A methionine at the very tip of the target, a HigA family addiction module antidote protein, reaches between the two variable domains of the starting antibody. The rest of the site comprises the loop that follows it and several neighbouring helices. Every structure and binding outcome here is computed, and nothing has been measured.

Target sequence: MLQHAAHPGEVLKDELEELGITPTELARQIDVPANRMSQIIQGKRSITGDTALRLGHWFKTDPQFWMNLQAQFDLVAAQETAGETIQALPTRPTEQGASTQPR

Starting antibody Fv: VH: QVQLVQSGAEVKKPGASVKVSCKASGYTSTNYISNWVRQAPRQGLEWMGMINLAVGIIRYAQKFKDRVTMTRDTSTSTVYMELSSLRSEDTAVYYCARNSGFITESNNKVYWGQGTLVTVSS VL: DIVMTQTPLSLSVTPGQPASISCRSSESLLSINGKTSLYWYLHKPGQPPQLLIYLVSNRASGVPDRFSGSGSGTDFTLKISRVEAEDVGVYYCMQGKFFRGTFGGGTKVEIK

Predicted complex (target, then binder):
Amino acid sequence: MLQHAAHPGEVLKDELEELGITPTELARQIDVPANRMSQIIQGKRSITGDTALRLGHWFKTDPQFWMNLQAQFDLVAAQETAGETIQALPTRPTEQGASTQPR
Amino acid sequence: QVQLVQSGAEVKKPGASVKVSCKASGYTSTNYISNWVRQAPRQGLEWMGMINLAVGIIRYAQKFKDRVTMTRDTSTSTVYMELSSLRSEDTAVYYCARNSGFITESNNKVYWGQGTLVTVSS
Amino acid sequence: DIVMTQTPLSLSVTPGQPASISCRSSESLLSINGKTSLYWYLHKPGQPPQLLIYLVSNRASGVPDRFSGSGSGTDFTLKISRVEAEDVGVYYCMQGKFFRGTFGGGTKVEIK
């Protein structure tokens, strides 16, 4: 069954709803501007390394989790925008030598 | 041509645990989502949870979150679902399903295992 | 968890006639990226479930064009323009928002 790549803000919103805490209160507790938190939740701002570290500390989780979510979202978004154009670009030439070694 | 092969049928007593495996054969990317779905006799499909291997996220349905564990072994292309504290109402066919970690026009395929019957009886 | 409510529970159709199945979610399935995570599956006896429609209205590979999906927000519909014998089975809507899932209760479609 299919699920689409979610913006990290959607995952964050889901986690906060489970805990019963508002994005504004989280922003206060991790010392980020409320506007930054709002933009992340709305999908208008990416999660940066700094934000990932703050979220990881607060949630007691590996901050890499947030960076992985952001990376997956960015790749899907890029594929939707430019994927066909990129597939038409050349790839690295295969190296050739006077002697090839089978293994 | 991806195929998902699940472990064989199991008979368990109430209070036991069961661990169902789902192995992919054929060439597959590690960038995929695996889901587990069950169907009890005369009932509908029930989503149990998922593991997203691309980002390492795991999600469980609320009903199962205290009893289910989903894991993987990337070296064998196998995912596992373990359900503990079994009850008679856990008697069902358990399916694994796999798709890419994202949807595009060309990437909308879902692969299903053959199903594993788990019978819980006293 | 998002609750999915499906109607009718069963549908008996004369071959060649249309069928329509409704699905309602307890909250909007629209994500902030503009996608609506609503899917339709067909489960035939003795087979694994088969994806028919993804993201509300897109047919999966190999699915005939007599199947169409529509809807938005919380209200969704699957239509079969002309039901054939091979379409017999139980149809499920399914939501996939927030890396989670919920199936509707199912609609059994059978031939009169």

Numbering runs sequentially along each chain. Antibody residues are marked VH or VL, and unmarked residues belong to the target. At the start, both domains surround Met1 and Leu2, CDR-H2 rests against Phe65 and Leu69, and basic side chains pair with Asp14, Glu15 and Glu80. Each round edits the incumbent, the best design so far.

Round 1 tries VH p.Asn99Trp + VL p.Met94Tyr. The CDR-H3 asparagine lies against Leu2, and the CDR-L3 methionine against Met1. In predicted binding, the variant is impaired, and it is dropped. No reliable pose emerges. There may be too little room for larger rings around the target's tip, though neither edit can be blamed alone.

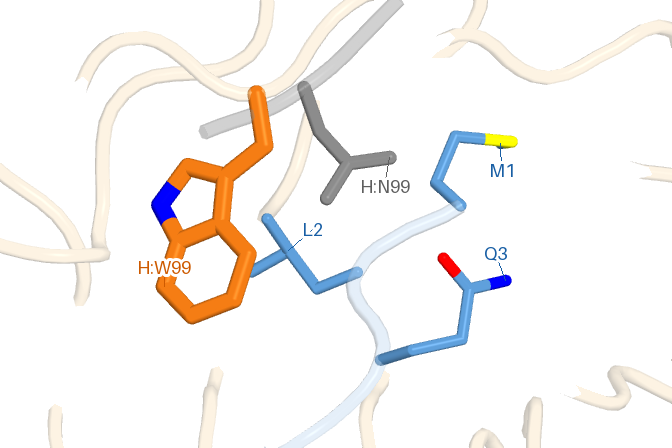
VH p.Asn99Trp beside Met1, Leu2 and Gln3, with the old side chain gray, the new one orange and target residues blue. Each close-up shows one of several predicted models, with close polar atoms joined by dashes; a bond that most other predictions lack is treated as absent in the text.

Round 2 pairs VH p.Lys109Tyr + VL p.Ser37Asn. The CDR-H3 lysine grazes Leu2, while the CDR-L1 serine hydrogen-bonds to His4. The pair appears to impair modelled binding, so the starting design stays. The antibody cannot be placed with confidence, leaving no contacts to explain why.

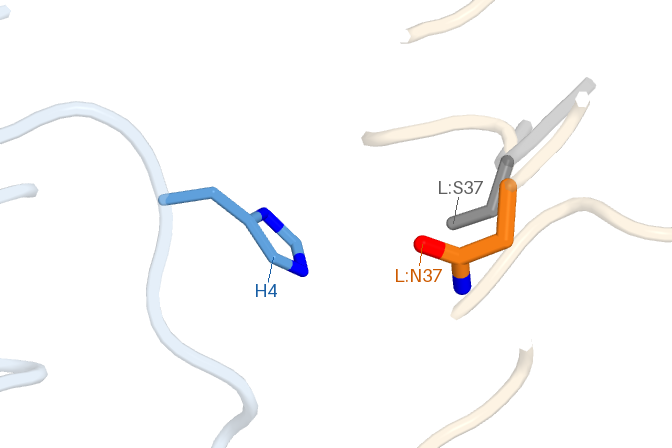
VL p.Ser37Asn beside His4.

Round 3 makes VL p.Phe98Tyr + VL p.Phe99Tyr in CDR-L3. The first ring touches Glu10, and the second Ala6, Val11 and Leu69. When the pair is modelled, the complex is stabilized, and this becomes the incumbent. VL Tyr98 still meets Glu10, while VL Tyr99 covers Ala5, Ala6 and Val11 and hydrogen-bonds to Gln72. Adding a polar bond while keeping aromatic packing plausibly helps, although the edits share the credit.

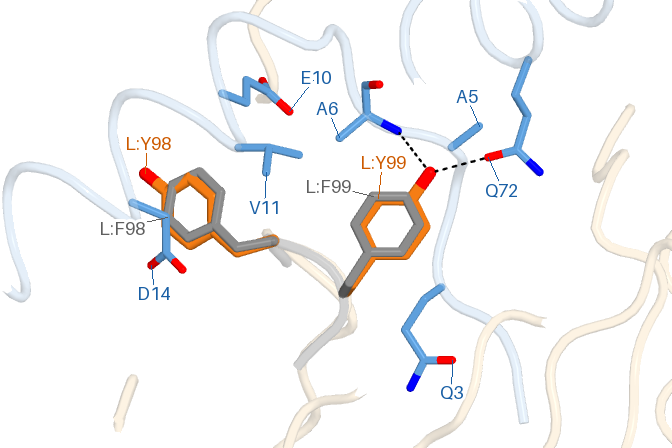
VL p.Phe98Tyr + VL p.Phe99Tyr among Ala5, Ala6, Glu10, Val11 and Gln72.

Round 4 tests VL p.Ser31Phe + VL p.Tyr54Phe. The CDR-L1 serine sits at the edge of Glu10, and the framework tyrosine contacts Leu2. According to the prediction, the edits make the antibody far worse at holding the target, and both are discarded. With no dependable pose, crowding by the new CDR-L1 ring is only a guess, and the lost tyrosine hydroxyl could also matter.

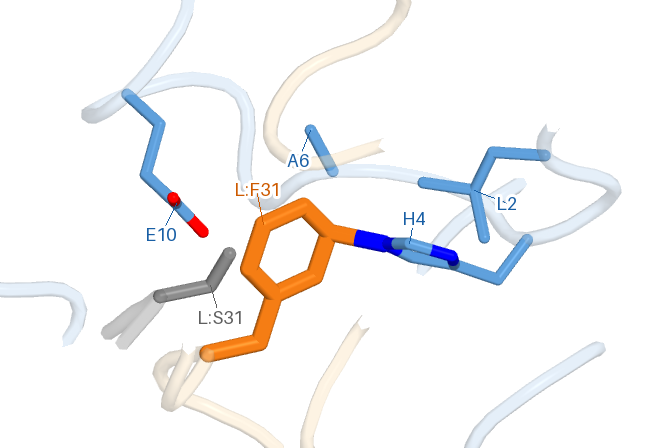
VL p.Ser31Phe with Leu2, His4, Ala6 and Glu10.

Round 5 introduces VL p.Tyr99Trp, replacing the tyrosine that covers Ala5, Ala6 and Val11 and bonds to Gln72. Predicted binding is impaired, so tyrosine stays. Tryptophan keeps the packing but loses the Gln72 bond, and the backbone of VL Ile32 lets go of Glu10. The larger ring probably cannot put a polar group where the hydroxyl sits.

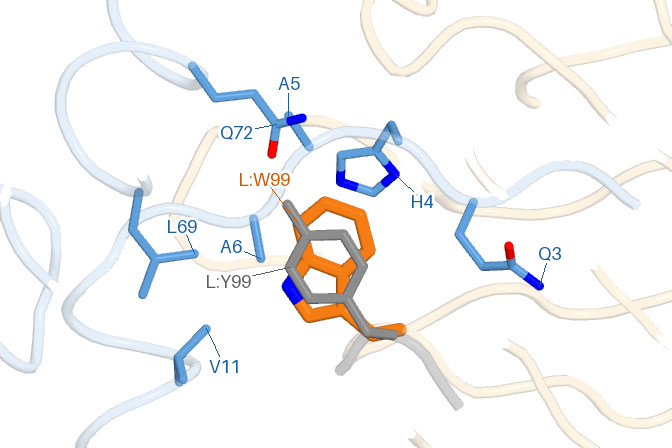
VL p.Tyr99Trp among Ala5, Ala6, Val11, Leu69 and Gln72.

Round 6 brings VH p.Asn52Asp + VL p.Ser37Asp. The CDR-H2 asparagine hydrogen-bonds to Gln72, and the serine now only brushes His4. The pair appears to have essentially no effect on computed binding and is not adopted. The aspartates lightly touch the same partners, while contacts around Met1 and Leu2 reshuffle. This particular bond to Gln72 seems dispensable.

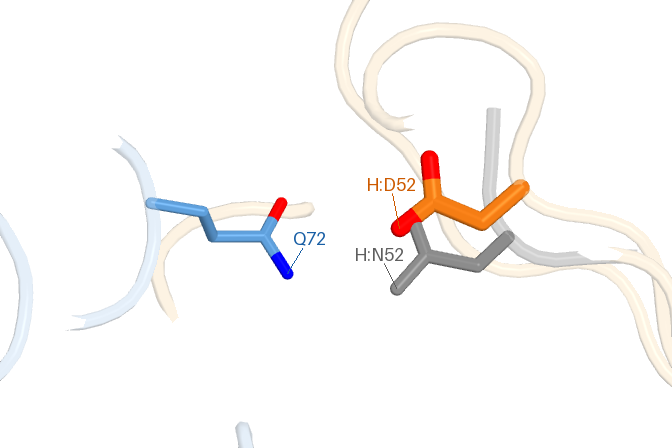
VH p.Asn52Asp beside Gln72.

Round 7 combines VH p.Val110Ile + VL p.Ser31Asp. The CDR-H3 valine contacts Met1 and Leu2, and the serine skims Glu10. The modelled complex is destabilized, and the incumbent stands. VH Ile110 keeps Leu2 but loses Met1, while VL Asp31 presses a negative charge against Glu10. Repulsion is a likely cost, possibly compounded by poorer packing at the tip.

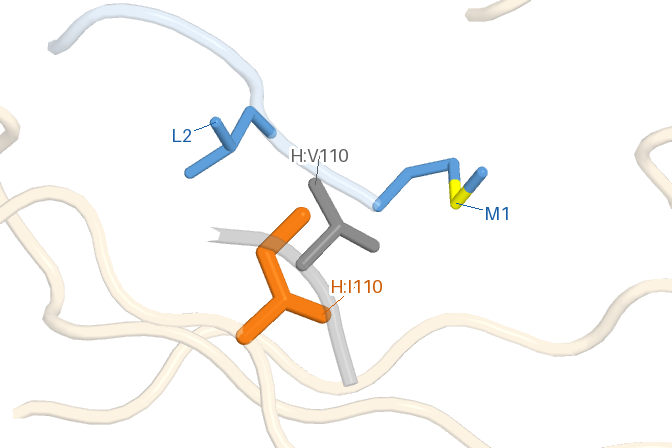
VH p.Val110Ile beside Met1 and Leu2.

Round 8 is VH p.Arg59Gly, at a CDR-H2 arginine that forms salt bridges with Asp14 and Glu15. The prediction makes this antibody worse at holding the target, so arginine remains. Glycine has no lasting contact. VL Arg100 picks up Glu15, but apparently cannot make up for the missing positive side chain at this acidic patch.

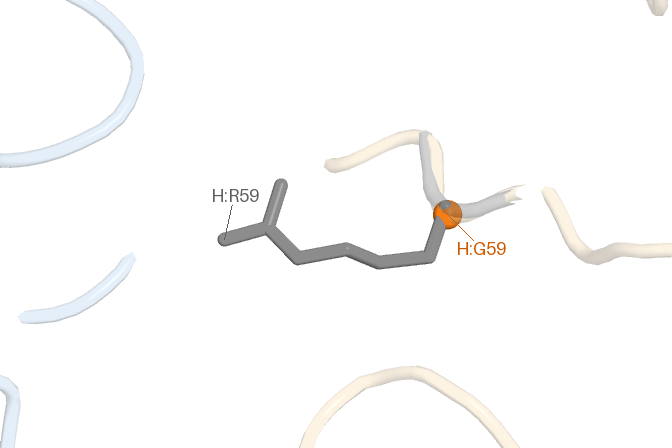
VH p.Arg59Gly, with the old binder laid onto the new pose and no target residue close enough to draw.

Round 9 tries VH p.Ile57Leu in CDR-H2, where isoleucine leans on Phe65 and Leu69. In predicted binding, the variant is improved, and it becomes the incumbent. Leucine keeps only Phe65, but VH Val55 now reaches that ring too, and VH Phe102 trades Leu75 for Ala5 and Gln72. Moving the side chain's branch point may let its neighbours settle better, despite some lost contact with Met1 and Leu2.

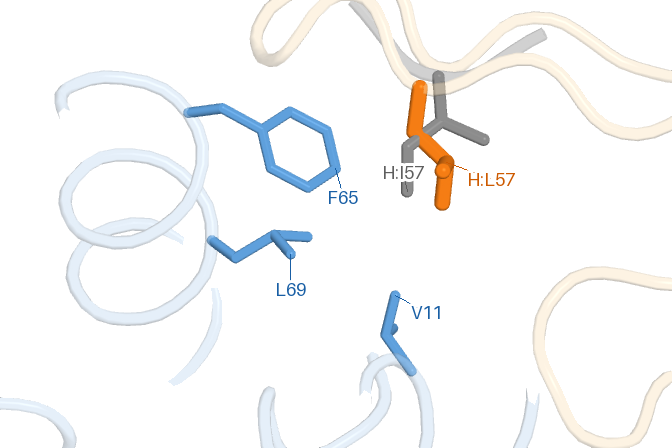
VH p.Ile57Leu among Val11, Phe65 and Leu69.

Round 10 makes VH p.Ile33His + VH p.Val55Met. The CDR-H1 isoleucine meets Gln3, and the CDR-H2 valine nestles among Phe65, Asn68, Leu69 and Gln72. The edits appear to leave modelled binding about the same and are not kept. Histidine scarcely reaches Gln3, and methionine retains only Gln72. New CDR-H3 contacts with Gln72, Leu75 and Gln79 may offset the losses.

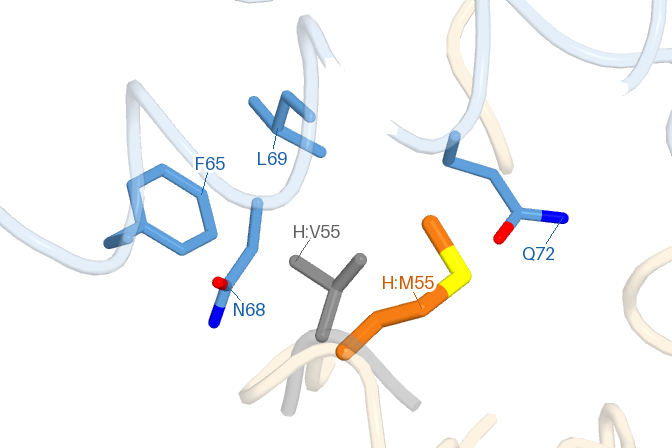
VH p.Val55Met among Phe65, Asn68, Leu69 and Gln72.

Round 11 tests VL p.Tyr54Val, at a framework position with no persistent target contact in this incumbent. When the edit is modelled, the complex is destabilized, so tyrosine stays. Valine makes no steady contact either, leaving no direct explanation. The effect may pass through CDR-H3, where VH Ile103 loses Leu75 and VH Glu105 approaches the similarly charged Glu80.

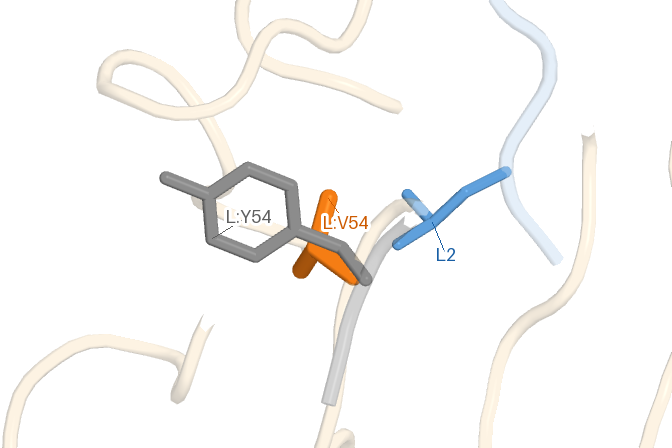
VL p.Tyr54Val with Leu2.

Round 12 joins VH p.Asn52Asp + VH p.Leu57Phe. The asparagine bonds to Gln72, and the leucine rests on Phe65. According to the prediction, the antibody becomes worse at holding the target, and the pair is dropped. Aspartate disengages, phenylalanine still touches Phe65, and VH Val55 loses Asn68 and Leu69. Since the same aspartate is tolerated in round 6, ring bulk is a reasonable suspect, though it is not tested alone.

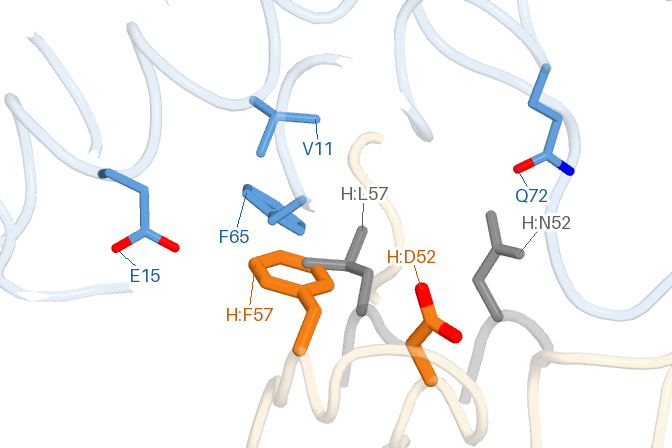
VH p.Asn52Asp + VH p.Leu57Phe with Val11, Glu15, Phe65 and Gln72.

Round 13 tries VH p.Asn52His + VL p.Tyr99Gln. Both old residues bond to Gln72, and the tyrosine also covers Ala5, Ala6 and Val11 and bonds to the Ala6 backbone. Computed binding is impaired, and the incumbent holds. Histidine preserves a Gln72 bond, while glutamine bonds to the His4 backbone and packs only against Ala6. Losing the ring over this hydrophobic patch is a plausible cause.

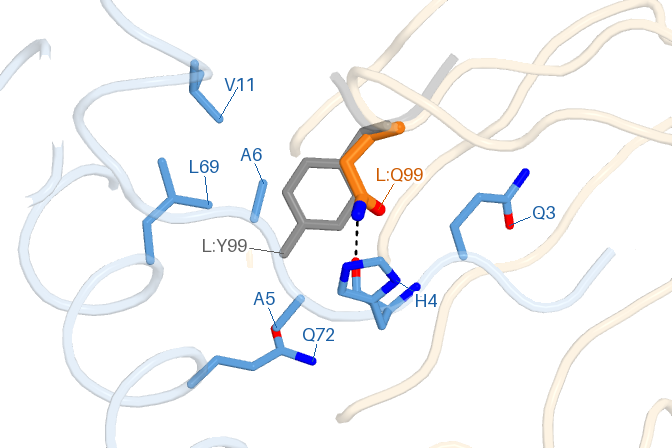
VL p.Tyr99Gln among His4, Ala5, Ala6, Val11 and Gln72.

Round 14 brings VH p.Val55Gln + VL p.Lys35Arg. The valine contacts Phe65, Asn68, Leu69 and Gln72, while the CDR-L1 lysine lies along His4 and pairs with Glu80. The edits appear to impair predicted binding severely, and neither is kept. Glutamine touches Leu69 and bonds to Gln72, which loses its bonds to VH Asn31 and VH Asn52. Arginine keeps Glu80 but leaves His4. These losses may add up, though round 10 tolerates similar ones in CDR-H2, so the size of the drop is not fully explained.

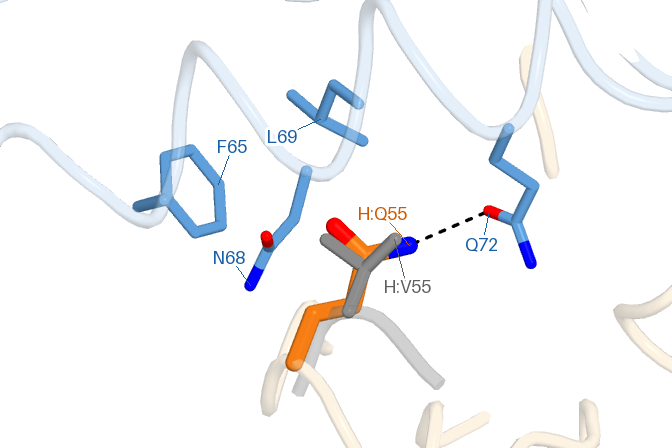
VH p.Val55Gln among Phe65, Asn68, Leu69 and Gln72.

Round 15 combines VH p.Gly101Ile + VL p.Asn33Gln. The CDR-H3 glycine has no stable contact, and the CDR-L1 asparagine touches Phe73. When the pair is modelled, the complex is stabilized, giving a new incumbent. Isoleucine packs against Ala5, Gln72 and Val76, and neighbouring VH Phe102 shifts to Leu75 and Gln79. Glutamine keeps Phe73 and adds His7. Both may fill unused space, but their contributions cannot be separated.

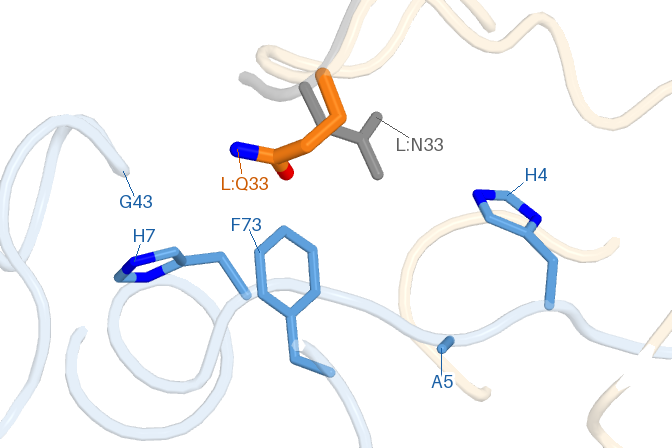
VL p.Asn33Gln with His4, Ala5, His7, Gly43 and Phe73.

The best design overall carries VH p.Ile57Leu + VH p.Gly101Ile + VL p.Asn33Gln + VL p.Phe98Tyr + VL p.Phe99Tyr. Its predicted binding is far better than that of the start, with moderate confidence in the modelled interface.

Its sequence: VH: QVQLVQSGAEVKKPGASVKVSCKASGYTSTNYISNWVRQAPRQGLEWMGMINLAVGLIRYAQKFKDRVTMTRDTSTSTVYMELSSLRSEDTAVYYCARNSIFITESNNKVYWGQGTLVTVSS VL: DIVMTQTPLSLSVTPGQPASISCRSSESLLSIQGKTSLYWYLHKPGQPPQLLIYLVSNRASGVPDRFSGSGSGTDFTLKISRVEAEDVGVYYCMQGKYYRGTFGGGTKVEIK

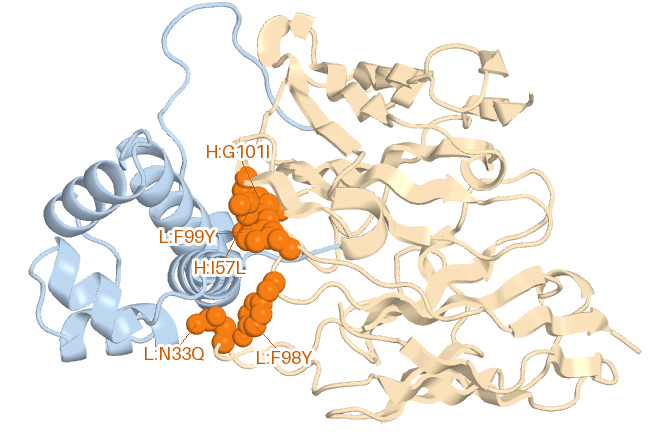
The whole final complex, with the target pale blue, the antibody pale orange and side chains that differ from the start as orange spheres.

The predictions favor a binder that cradles the target's N-terminus while gripping the adjacent helices. VH Asn99 and VH Val110 hold Met1, VL Tyr39 meets Leu2, and VL Lys35 spans His4 and Glu80. Over Ala5, Ala6 and Val11, tyrosine is preferred at VL 99, probably for offering both a ring and a hydroxyl, with VL Tyr98 alongside on Glu10. The helical face from Phe65 to Val76 suits medium-sized aliphatic side chains at VH 55, 57 and 101, with VL Gln33 reaching Phe73. Asp14 and Glu15 call for positive partners, supplied by VH Arg59 and VL Arg100.

The clearest things to avoid, each modelled alone, are stripping away VH Arg59, enlarging VL Tyr99 to tryptophan and shrinking VL Tyr54 to valine. Paired edits also caution against large rings around Met1 and Leu2 or at VH 57, bulk or negative charge at VL 31 beside Glu10, and glutamine in place of the packing residues at VH 55 and VL 99.